# Nanobody variants against a 2Fe-2S ferredoxin-type domain

The target is a 2Fe-2S ferredoxin-type domain-containing protein from Paraferrimonas, and the binder is a nanobody; both are numbered sequentially.

Target sequence: MSWIYLKNHKPIFYADDNRTLLETLEDNKVESYSECRNGYCGTCRIKLVNGEVSYPDEPLSHVESDECLPCCCYPVGDVEVNIE

Starting nanobody, the first incumbent: EVQLVESGGGLVQPGGSLRLSCAASGVTGDIIAVGWFRQAPGKGREFVATHYDDLDDYRTNYADSVKGRFTISRDNAGNSVYLQMNSLRAEDTAVYYCLFATLYGLSFRGAYEYWGQGTQVTVSS

Structure prediction before any mutation:
């Protein structure tokens, strides 16, 4: 189980239901950005303020330790992200 | 104090049906999501179904293994959640746990997960 924390949104519950972080954000009506939805372009890139994410497949774009690609990753435990 | 009481488990033949219930008491704050998880012997706990509580729109998600056979529902007048299980199979044998995810306020300090003790479901000839 995971809680996803944002600055301008109440915490979002993630039930380990095999949805990506991006899909979870979209389901909760959080403004988000994506073009390729598979880690190719990096457009979905956001800041990972705290916590960890997992990538079942390595993203094609470079990902710094303080960022993540929601379109292709999943929360591991509680996370805090910053979207602009 | 928060209490979750599951009921409705039991022994059933393959192809049969069961309806699980989970009644919550003492919950404070807003209920954000309710769900069911299960744990088969020797395995980790796995997701079965969730019901997210939006004011205008309900969202439900199901594990692929139960889609089309299981239906989660919630009683808005009370703090109860249900799992209708149809066309049961031997692989559905597990202890089923209900979950209430609640939020008091807007911070992580008010985010809680409450779990029931579990109810046994056994599907066997």
């Amino acid at each position: 189980m995971s809680w996803i924390y944002l600055k301008n949104h109440k915490p979002i519950f993630y039930a380990d239901d095999n949805r990506t972080l991006l899909e979870t954000l979209e389901d909760n009506k959080v403004e988000s950005y994506s073009e390729c939805r598979n880690g190719y372009c990096g457009t979905c890139r956001i800041k990972l303020v705290n916590g960890e994410v997992s990538y079942p497949d390595e993203p094609l774009s470079h990902v710094e330790s303080d960022e993540c690609l929601p379109c292709c990753c999943y929360p591991v435990g509680d996370v805090e992200v910053n979207i602009e | 104090e928060v209490q979750l009481v599951e009921s409705g488990g039991g022994l059933v033949q393959p192809g049969g049906s069961l309806r699980l219930s989970c009644a919550a008491s003492g919950v404070t704050g807003d209920i954000i999501a309710v769900g069911w998880f299960r744990q088969a012997p020797g395995k980790g706990r796995e997701f079965v179904a969730t019901h997210y509580d939006d004011l205008d729109d309900y969202r439900t998600n199901y594990a692929d293994s139960v889609k089309g056979r299981f239906t989660i529902s919630r009683d808005n007048a009370g703090n109860s959640v249900y799992l209708q299980m149809n066309s049961l199979r031997a692989e559905d044998t597990a202890v089923y746990y209900c979950l209430f995810a609640t939020l008091y306020g807007l911070s992580f300090r008010g985010a809680y997960e409450y779990w029931g003790q579990g109810t046994q479901v056994t599907v066997s000839s």

Structures and binding changes alike are computed, reflecting how favorably a predictive model judges each variant's interface; none is measured.

## A101Y, L106V, E113A

What happens when three CDR3 residues change together? In the incumbent, Ala101 sits against the target's Trp3 and Phe13, and Leu106 against its Lys10. Glu113 touches Met1 and Phe13 and hydrogen-bonds to Trp3. The mutations bring in a bulky Tyr, a shorter Val and a small Ala.

Result: The trio is expected to hurt binding badly, so the incumbent stays. The model doesn't settle on a reliable placement, so the new contacts can't be read. Ala113 can't replace the Glu side chain's hydrogen bond, which may contribute, but the three mutations can't be separated.

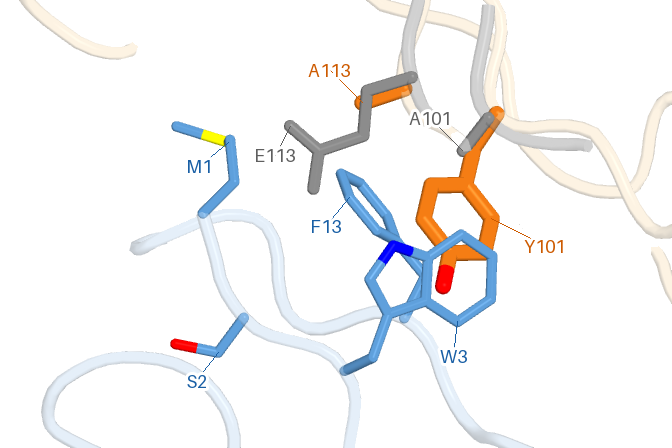
Close-up of A101Y and E113A laid onto the earlier design's pose: old side chains gray, new ones orange, and target residues Met1, Ser2, Trp3 and Phe13 blue. Each close-up shows one of several predicted models, with close polar atoms joined by dashes; some don't hold up in repeat predictions, and the text doesn't count them.

## L99Y, L103V, F108L

Can CDR3 trade one greasy side chain for another? Leu99 rests on the target's Phe13, Leu103 on Lys10 and Pro11, and Phe108 on Tyr5. This variant makes the first aromatic, shortens the second and removes the ring from the third.

Result: This variant is predicted to bind more weakly, and the incumbent stays. Tyr99 reaches Met1 as well as Phe13, and Val103 swaps Lys10 for Trp3, but Leu108 has no lasting contact with the target. The loss of the aromatic contact with Tyr5 is a plausible cause, though the mutations come as a set.

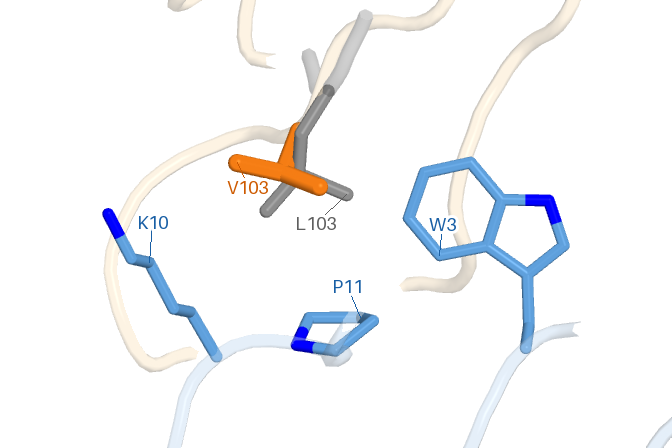
Close-up of L103V, with target residues Trp3, Lys10 and Pro11.

## I32V, F108P

How much do these two positions depend on their exact side chains? Ile32, in CDR1, only grazes the target's Trp3, Lys10 and Phe13. Phe108, in CDR3, lies against Tyr5. One mutation trims a methyl group; the other replaces an aromatic ring with Pro.

Result: Predicted binding is about level, and the incumbent stays. Val32 sits against Trp3, and Pro108 still meets Tyr5. Both replacements are nonpolar, which probably lets them keep similar contacts.

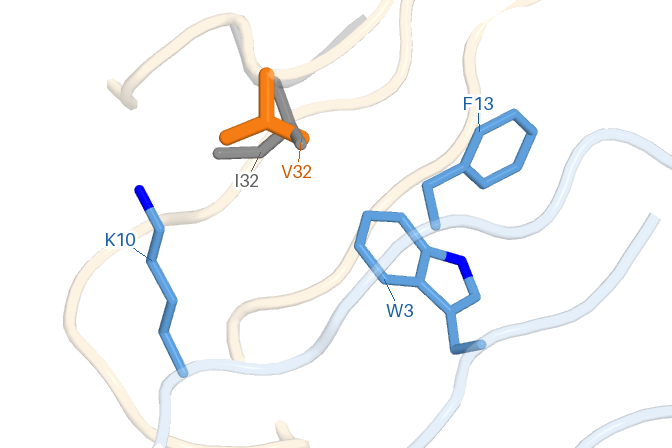
Close-up of I32V, with target residues Trp3, Lys10 and Phe13.

## L106W

What does a much larger aromatic side chain do at CDR3 position 106? Leu106 touches only the target's Lys10 in the incumbent, and this single mutation puts Trp there.

Result: The mutation is expected to help, and the variant becomes the incumbent, carrying L106W forward. Trp106 covers His9, Lys10 and Pro11, while the binder's Leu103 also gains contact with Trp3. The likely reason is size: Trp offers a broader nonpolar surface than Leu.

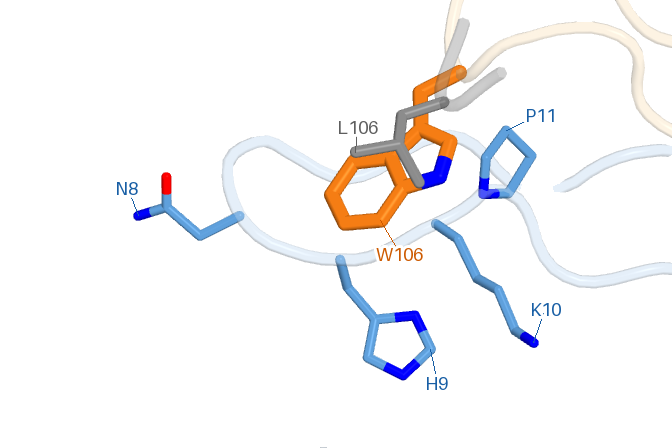
Close-up of L106W, with target residues Asn8, His9, Lys10 and Pro11.

## D54Y

Would an aromatic side chain also suit position 54 in CDR2? Asp54 comes only loosely near the target's Lys10 and Asn28. The mutation replaces its small, charged side chain with Tyr.

Result: D54Y is predicted to bind more weakly, so the incumbent stays. Yet Tyr54 gains contacts with Asp27, Asn28 and Lys29, plus a hydrogen bond to the backbone of Asn28. Leu103 loses Trp3, but the contacts as a whole don't explain the drop.

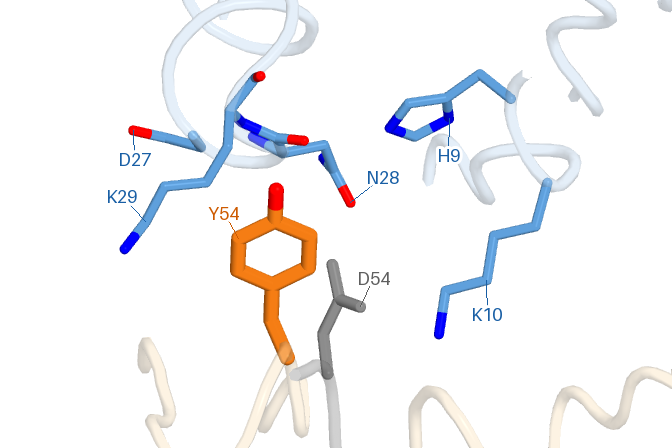
Close-up of D54Y, with target residues His9, Lys10, Asp27, Asn28 and Lys29.

## R59P

Does the design need Arg59? This CDR2 residue lies against the target's Asp27 and hydrogen-bonds to its backbone. Pro has neither the charge nor the reach to do the same.

Result: Little change is expected, and the incumbent stays. Pro59 makes no lasting contact with the target. Nearby, the binder's Thr50 and Tyr52 both hydrogen-bond to Asp17, which may make up for the loss.

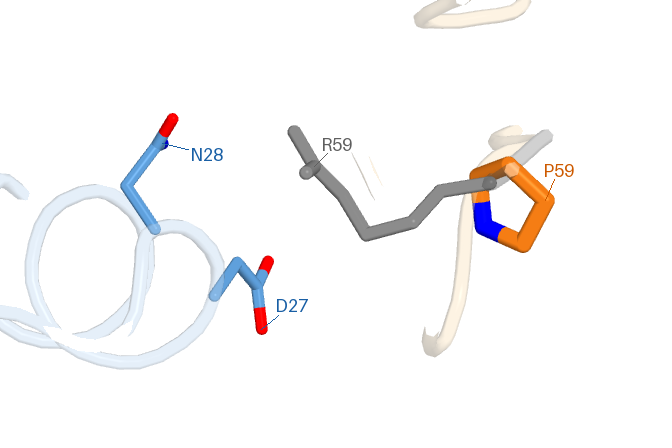
Close-up of R59P, with target residues Asp27 and Asn28.

## T102L

Can a greasier side chain at CDR3 position 102 find something to hold? Thr102 has only a marginal contact with the target's Trp3, and the mutation replaces it with Leu.

Result: The variant is predicted to bind about as well as the incumbent, which stays. Leu102 is just as marginal against Trp3, while Leu103 loses its own contact there. Position 102 probably lies too far from the target for this swap to matter much.

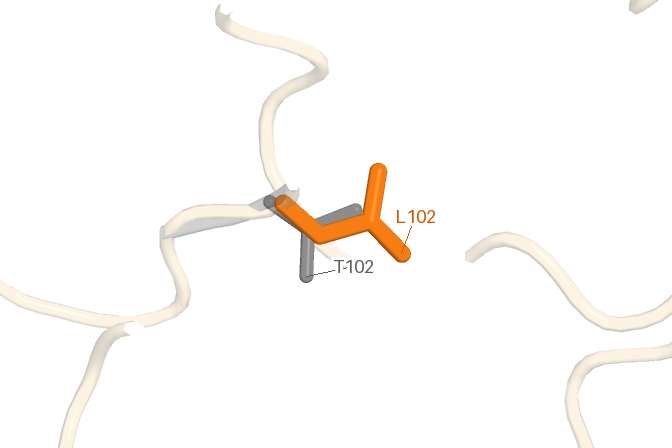
Close-up of T102L; no target residue is close enough to be drawn.

## Y52E, L55D, F108W

What if two CDR2 residues become acidic while a CDR3 ring grows? Tyr52 touches the target's Phe13 and hydrogen-bonds to its backbone, Leu55 rests on Lys29, and Phe108 on Tyr5.

Result: Predicted binding hardly moves, and the incumbent stays. Glu52 forms a salt bridge with Arg19 but also sits near Asp17, which has the same negative charge. Asp55 finds no steady partner, while Trp108 keeps Tyr5 and adds a hydrogen bond from its backbone. The attraction to Arg19 and the repulsion from Asp17 may partly cancel.

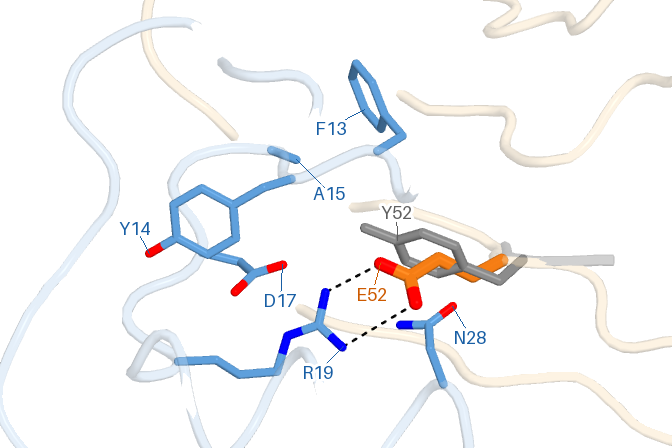
Close-up of Y52E, with target residues Phe13, Tyr14, Ala15, Asp17, Arg19 and Asn28.

## D54L, L55D, F108W

What changes when L55D and F108W come with D54L, leaving Tyr52 in place? Asp54 is loosely near the target's Lys10 and Asn28, Leu55 touches Lys29, and Phe108 meets Tyr5.

Result: This variant is expected to help and becomes the incumbent, so D54L, L55D and F108W join L106W. Leu54 rests on Asp27, Asp55 forms a salt bridge with Lys10, and Trp108 stays on Tyr5. The pairing of opposite charges at Asp55 is a likely contributor, but the three mutations aren't tested separately.

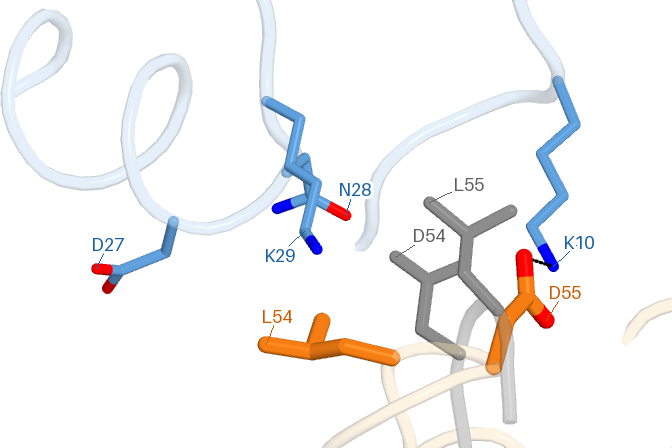
Close-up of D54L and L55D, with target residues Lys10, Asp27, Asn28 and Lys29.

## Y52T, L99H

Can smaller or more polar side chains serve at positions 52 and 99? Tyr52, in CDR2, touches the target's Phe13, Asp17 and Arg19, with hydrogen bonds to Asp17, Arg19 and the backbone of Ala15. Leu99, in CDR3, covers Met1 and Phe13.

Result: The pair is predicted to bind more weakly, and the incumbent stays. Thr52 is left with a slight brush against Asn28, and His99 keeps Phe13 but not Met1. Thr is probably too short to replace Tyr's contacts, though L99H may share the blame.

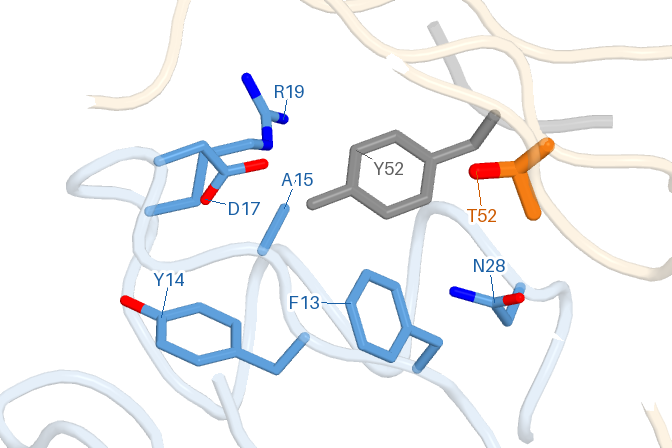
Close-up of Y52T, with target residues Phe13, Tyr14, Ala15, Asp17, Arg19 and Asn28.

## Y52E, L103A

How does Glu52 fare in the newer incumbent, alongside a trimmed CDR3 residue? Tyr52 has the same contacts as before, including hydrogen bonds to the target's Asp17 and Arg19. Leu103 touches Trp3, Lys10 and Pro11.

Result: Together the mutations are expected to help, and the variant becomes the incumbent with both carried forward. Glu52 forms a salt bridge with Arg19 and a hydrogen bond to Asn28, while Ala103 keeps only Pro11. Opposite charges favor the Arg19 pairing, and this time Asp17 isn't crowding Glu52. How much L103A contributes is unknown.

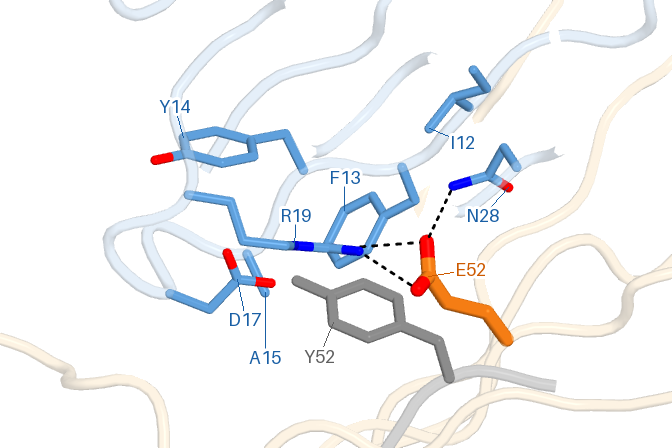
Close-up of Y52E, with target residues Ile12, Phe13, Tyr14, Ala15, Asp17, Arg19 and Asn28.

## A33S, W106L

What happens if position 106 returns to Leu while CDR1 gains a hydroxyl? Ala33 sits against the target's Phe13, and Trp106 spans Asn8, His9, Lys10 and Pro11.

Result: The variant is predicted to bind more weakly, so the incumbent stays. Ser33 still touches Phe13, whereas Leu106 gives up Pro11. Trp108 also loses Asn50, Asp78 and Val79. Leu's smaller surface is a likely factor, in line with the earlier gain from L106W, but A33S may add to the loss.

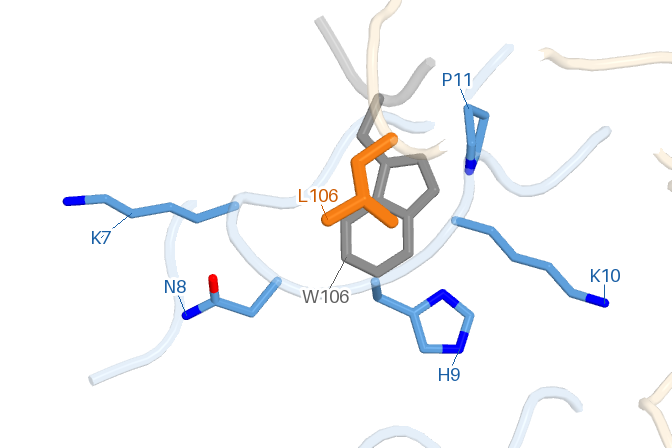
Close-up of W106L, with target residues Lys7, Asn8, His9, Lys10 and Pro11.

## G110T, E113S

Can Ser do Glu's job at CDR3 position 113? Glu113 hydrogen-bonds to the target's Trp3 and touches Phe13. Gly110 contributes a hydrogen bond from its backbone to Tyr5, and here it becomes Thr.

Result: No real change in binding is predicted, and the incumbent stays. Thr110 keeps its backbone hydrogen bond, and Ser113 keeps the one to Trp3 while losing Phe13. The small polar Ser can evidently still form that hydrogen bond in the model, which may be why little is lost.

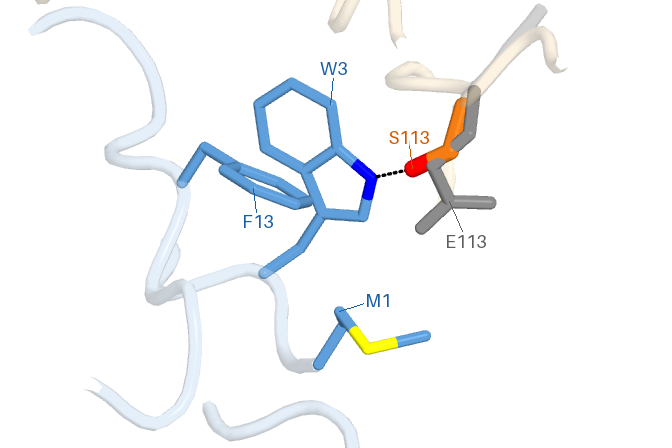
Close-up of E113S, with target residues Met1, Trp3 and Phe13.

## R109P

Does CDR3 position 109 need Arg? Its recorded link to the target is a hydrogen bond from its backbone to Tyr5, and Pro lacks the backbone hydrogen that other residues have.

Result: The mutation is expected to be close to neutral, and the incumbent stays. Pro109 loses the hydrogen bond and only skims Tyr5, while Glu113 drops Phe13. Neighboring contacts with Tyr5 may be enough to cover the loss.

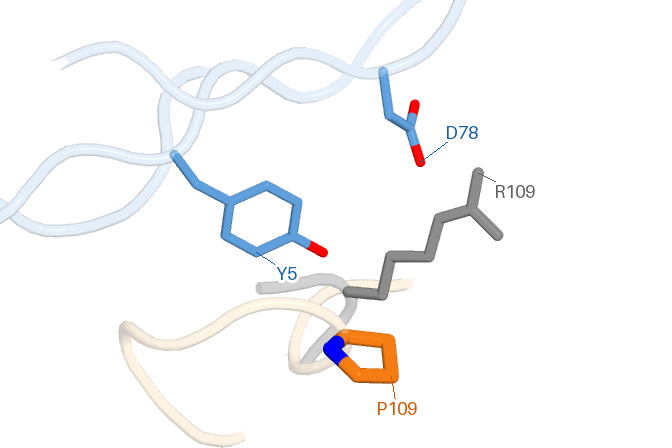
Close-up of R109P, with target residues Tyr5 and Asp78.

## D30Y, L54E

What if CDR1 gains an aromatic residue while CDR2 position 54 becomes acidic again? Asp30 is only marginally near the target's Lys10, and Leu54 lies against Asn28.

Result: The pair is expected to hurt binding badly, and the incumbent stays. Tyr30 settles on Lys10, but Glu54 has only faint contact with Asp27 and Lys29, and Glu52 loses its hydrogen bond to Asn28. Placing a negative charge near Asp27 may be unfavorable, though D30Y could also be responsible.

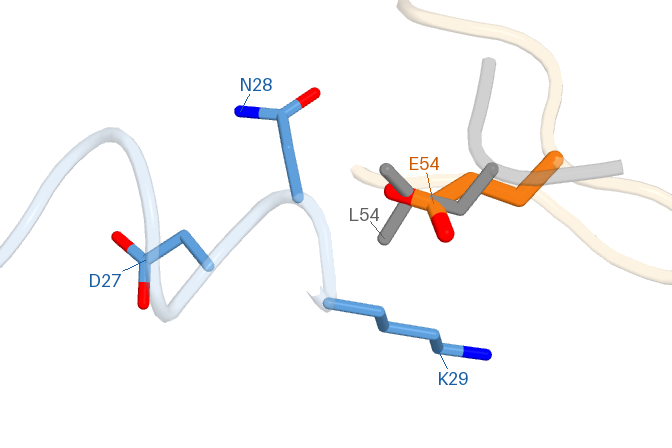
Close-up of L54E, with target residues Asp27, Asn28 and Lys29.

## E52Q, Y112N

Is it the charge at position 52 that matters, or just its polarity? Glu52 has a salt bridge with the target's Arg19 and a hydrogen bond to Asn28. Gln is nearly the same size but neutral. In CDR3, Tyr112 only skirts Trp3 and becomes Asn.

Result: This variant is predicted to bind more weakly, and the incumbent stays. Gln52 hydrogen-bonds to the backbone of Phe13 instead, and Asn112 remains marginal. The backbone hydrogen bonds from Arg109 and Gly110 to Tyr5 also disappear. Losing the charge attraction to Arg19 is a likely factor, but Y112N isn't ruled out.

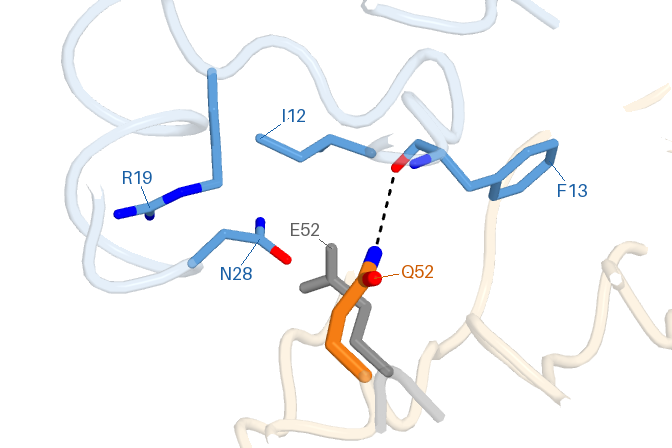
Close-up of E52Q, with target residues Ile12, Phe13, Arg19 and Asn28.

## The final design

The last incumbent is the overall best. It carries Y52E, D54L, L55D, L103A, L106W and F108W, and is predicted to bind far more tightly than the start, with moderate confidence in the modelled interface.

Final nanobody sequence: EVQLVESGGGLVQPGGSLRLSCAASGVTGDIIAVGWFRQAPGKGREFVATHEDLDDDYRTNYADSVKGRFTISRDNAGNSVYLQMNSLRAEDTAVYYCLFATAYGWSWRGAYEYWGQGTQVTVSS

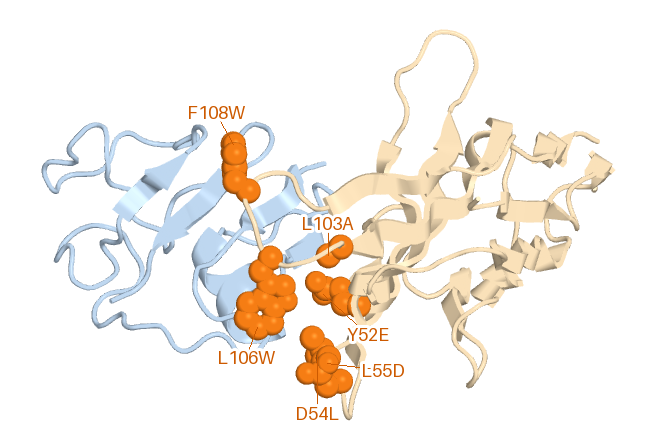
The whole final complex, target pale blue and binder pale orange, with the side chains that differ from the start as orange spheres.

## What this target wants from a binder

The clearest lesson is at position 106. The predictions favor a large aromatic side chain there, against the target's Asn8 to Pro11 stretch: Trp helps on its own, and the variant that returns to Leu is weaker.

In CDR2, they favor acidic side chains at 52 and 55, facing Arg19 and Lys10. The benefit depends on context, since the first variant with both is neutral, and neither is tested alone. At 52, Thr and Gln both appear in weaker variants. Position 54 seems to suit Leu; Tyr hurts there on its own, and Glu appears in a much weaker pair.

In CDR3, a nonpolar residue at 108 keeps contact with Tyr5, and both Trp and Pro are tolerated. Leu loses that contact in a weaker variant. Leu99 is best left alone, since Tyr and His both come with losses. At 113, a side chain able to hydrogen-bond to Trp3 looks sensible: Ser is tolerated, while Ala belongs to a badly weakened trio.

Positions 59, 102 and 109 look more forgiving. The broader caution is that added contacts don't guarantee a predicted gain, as D54Y shows.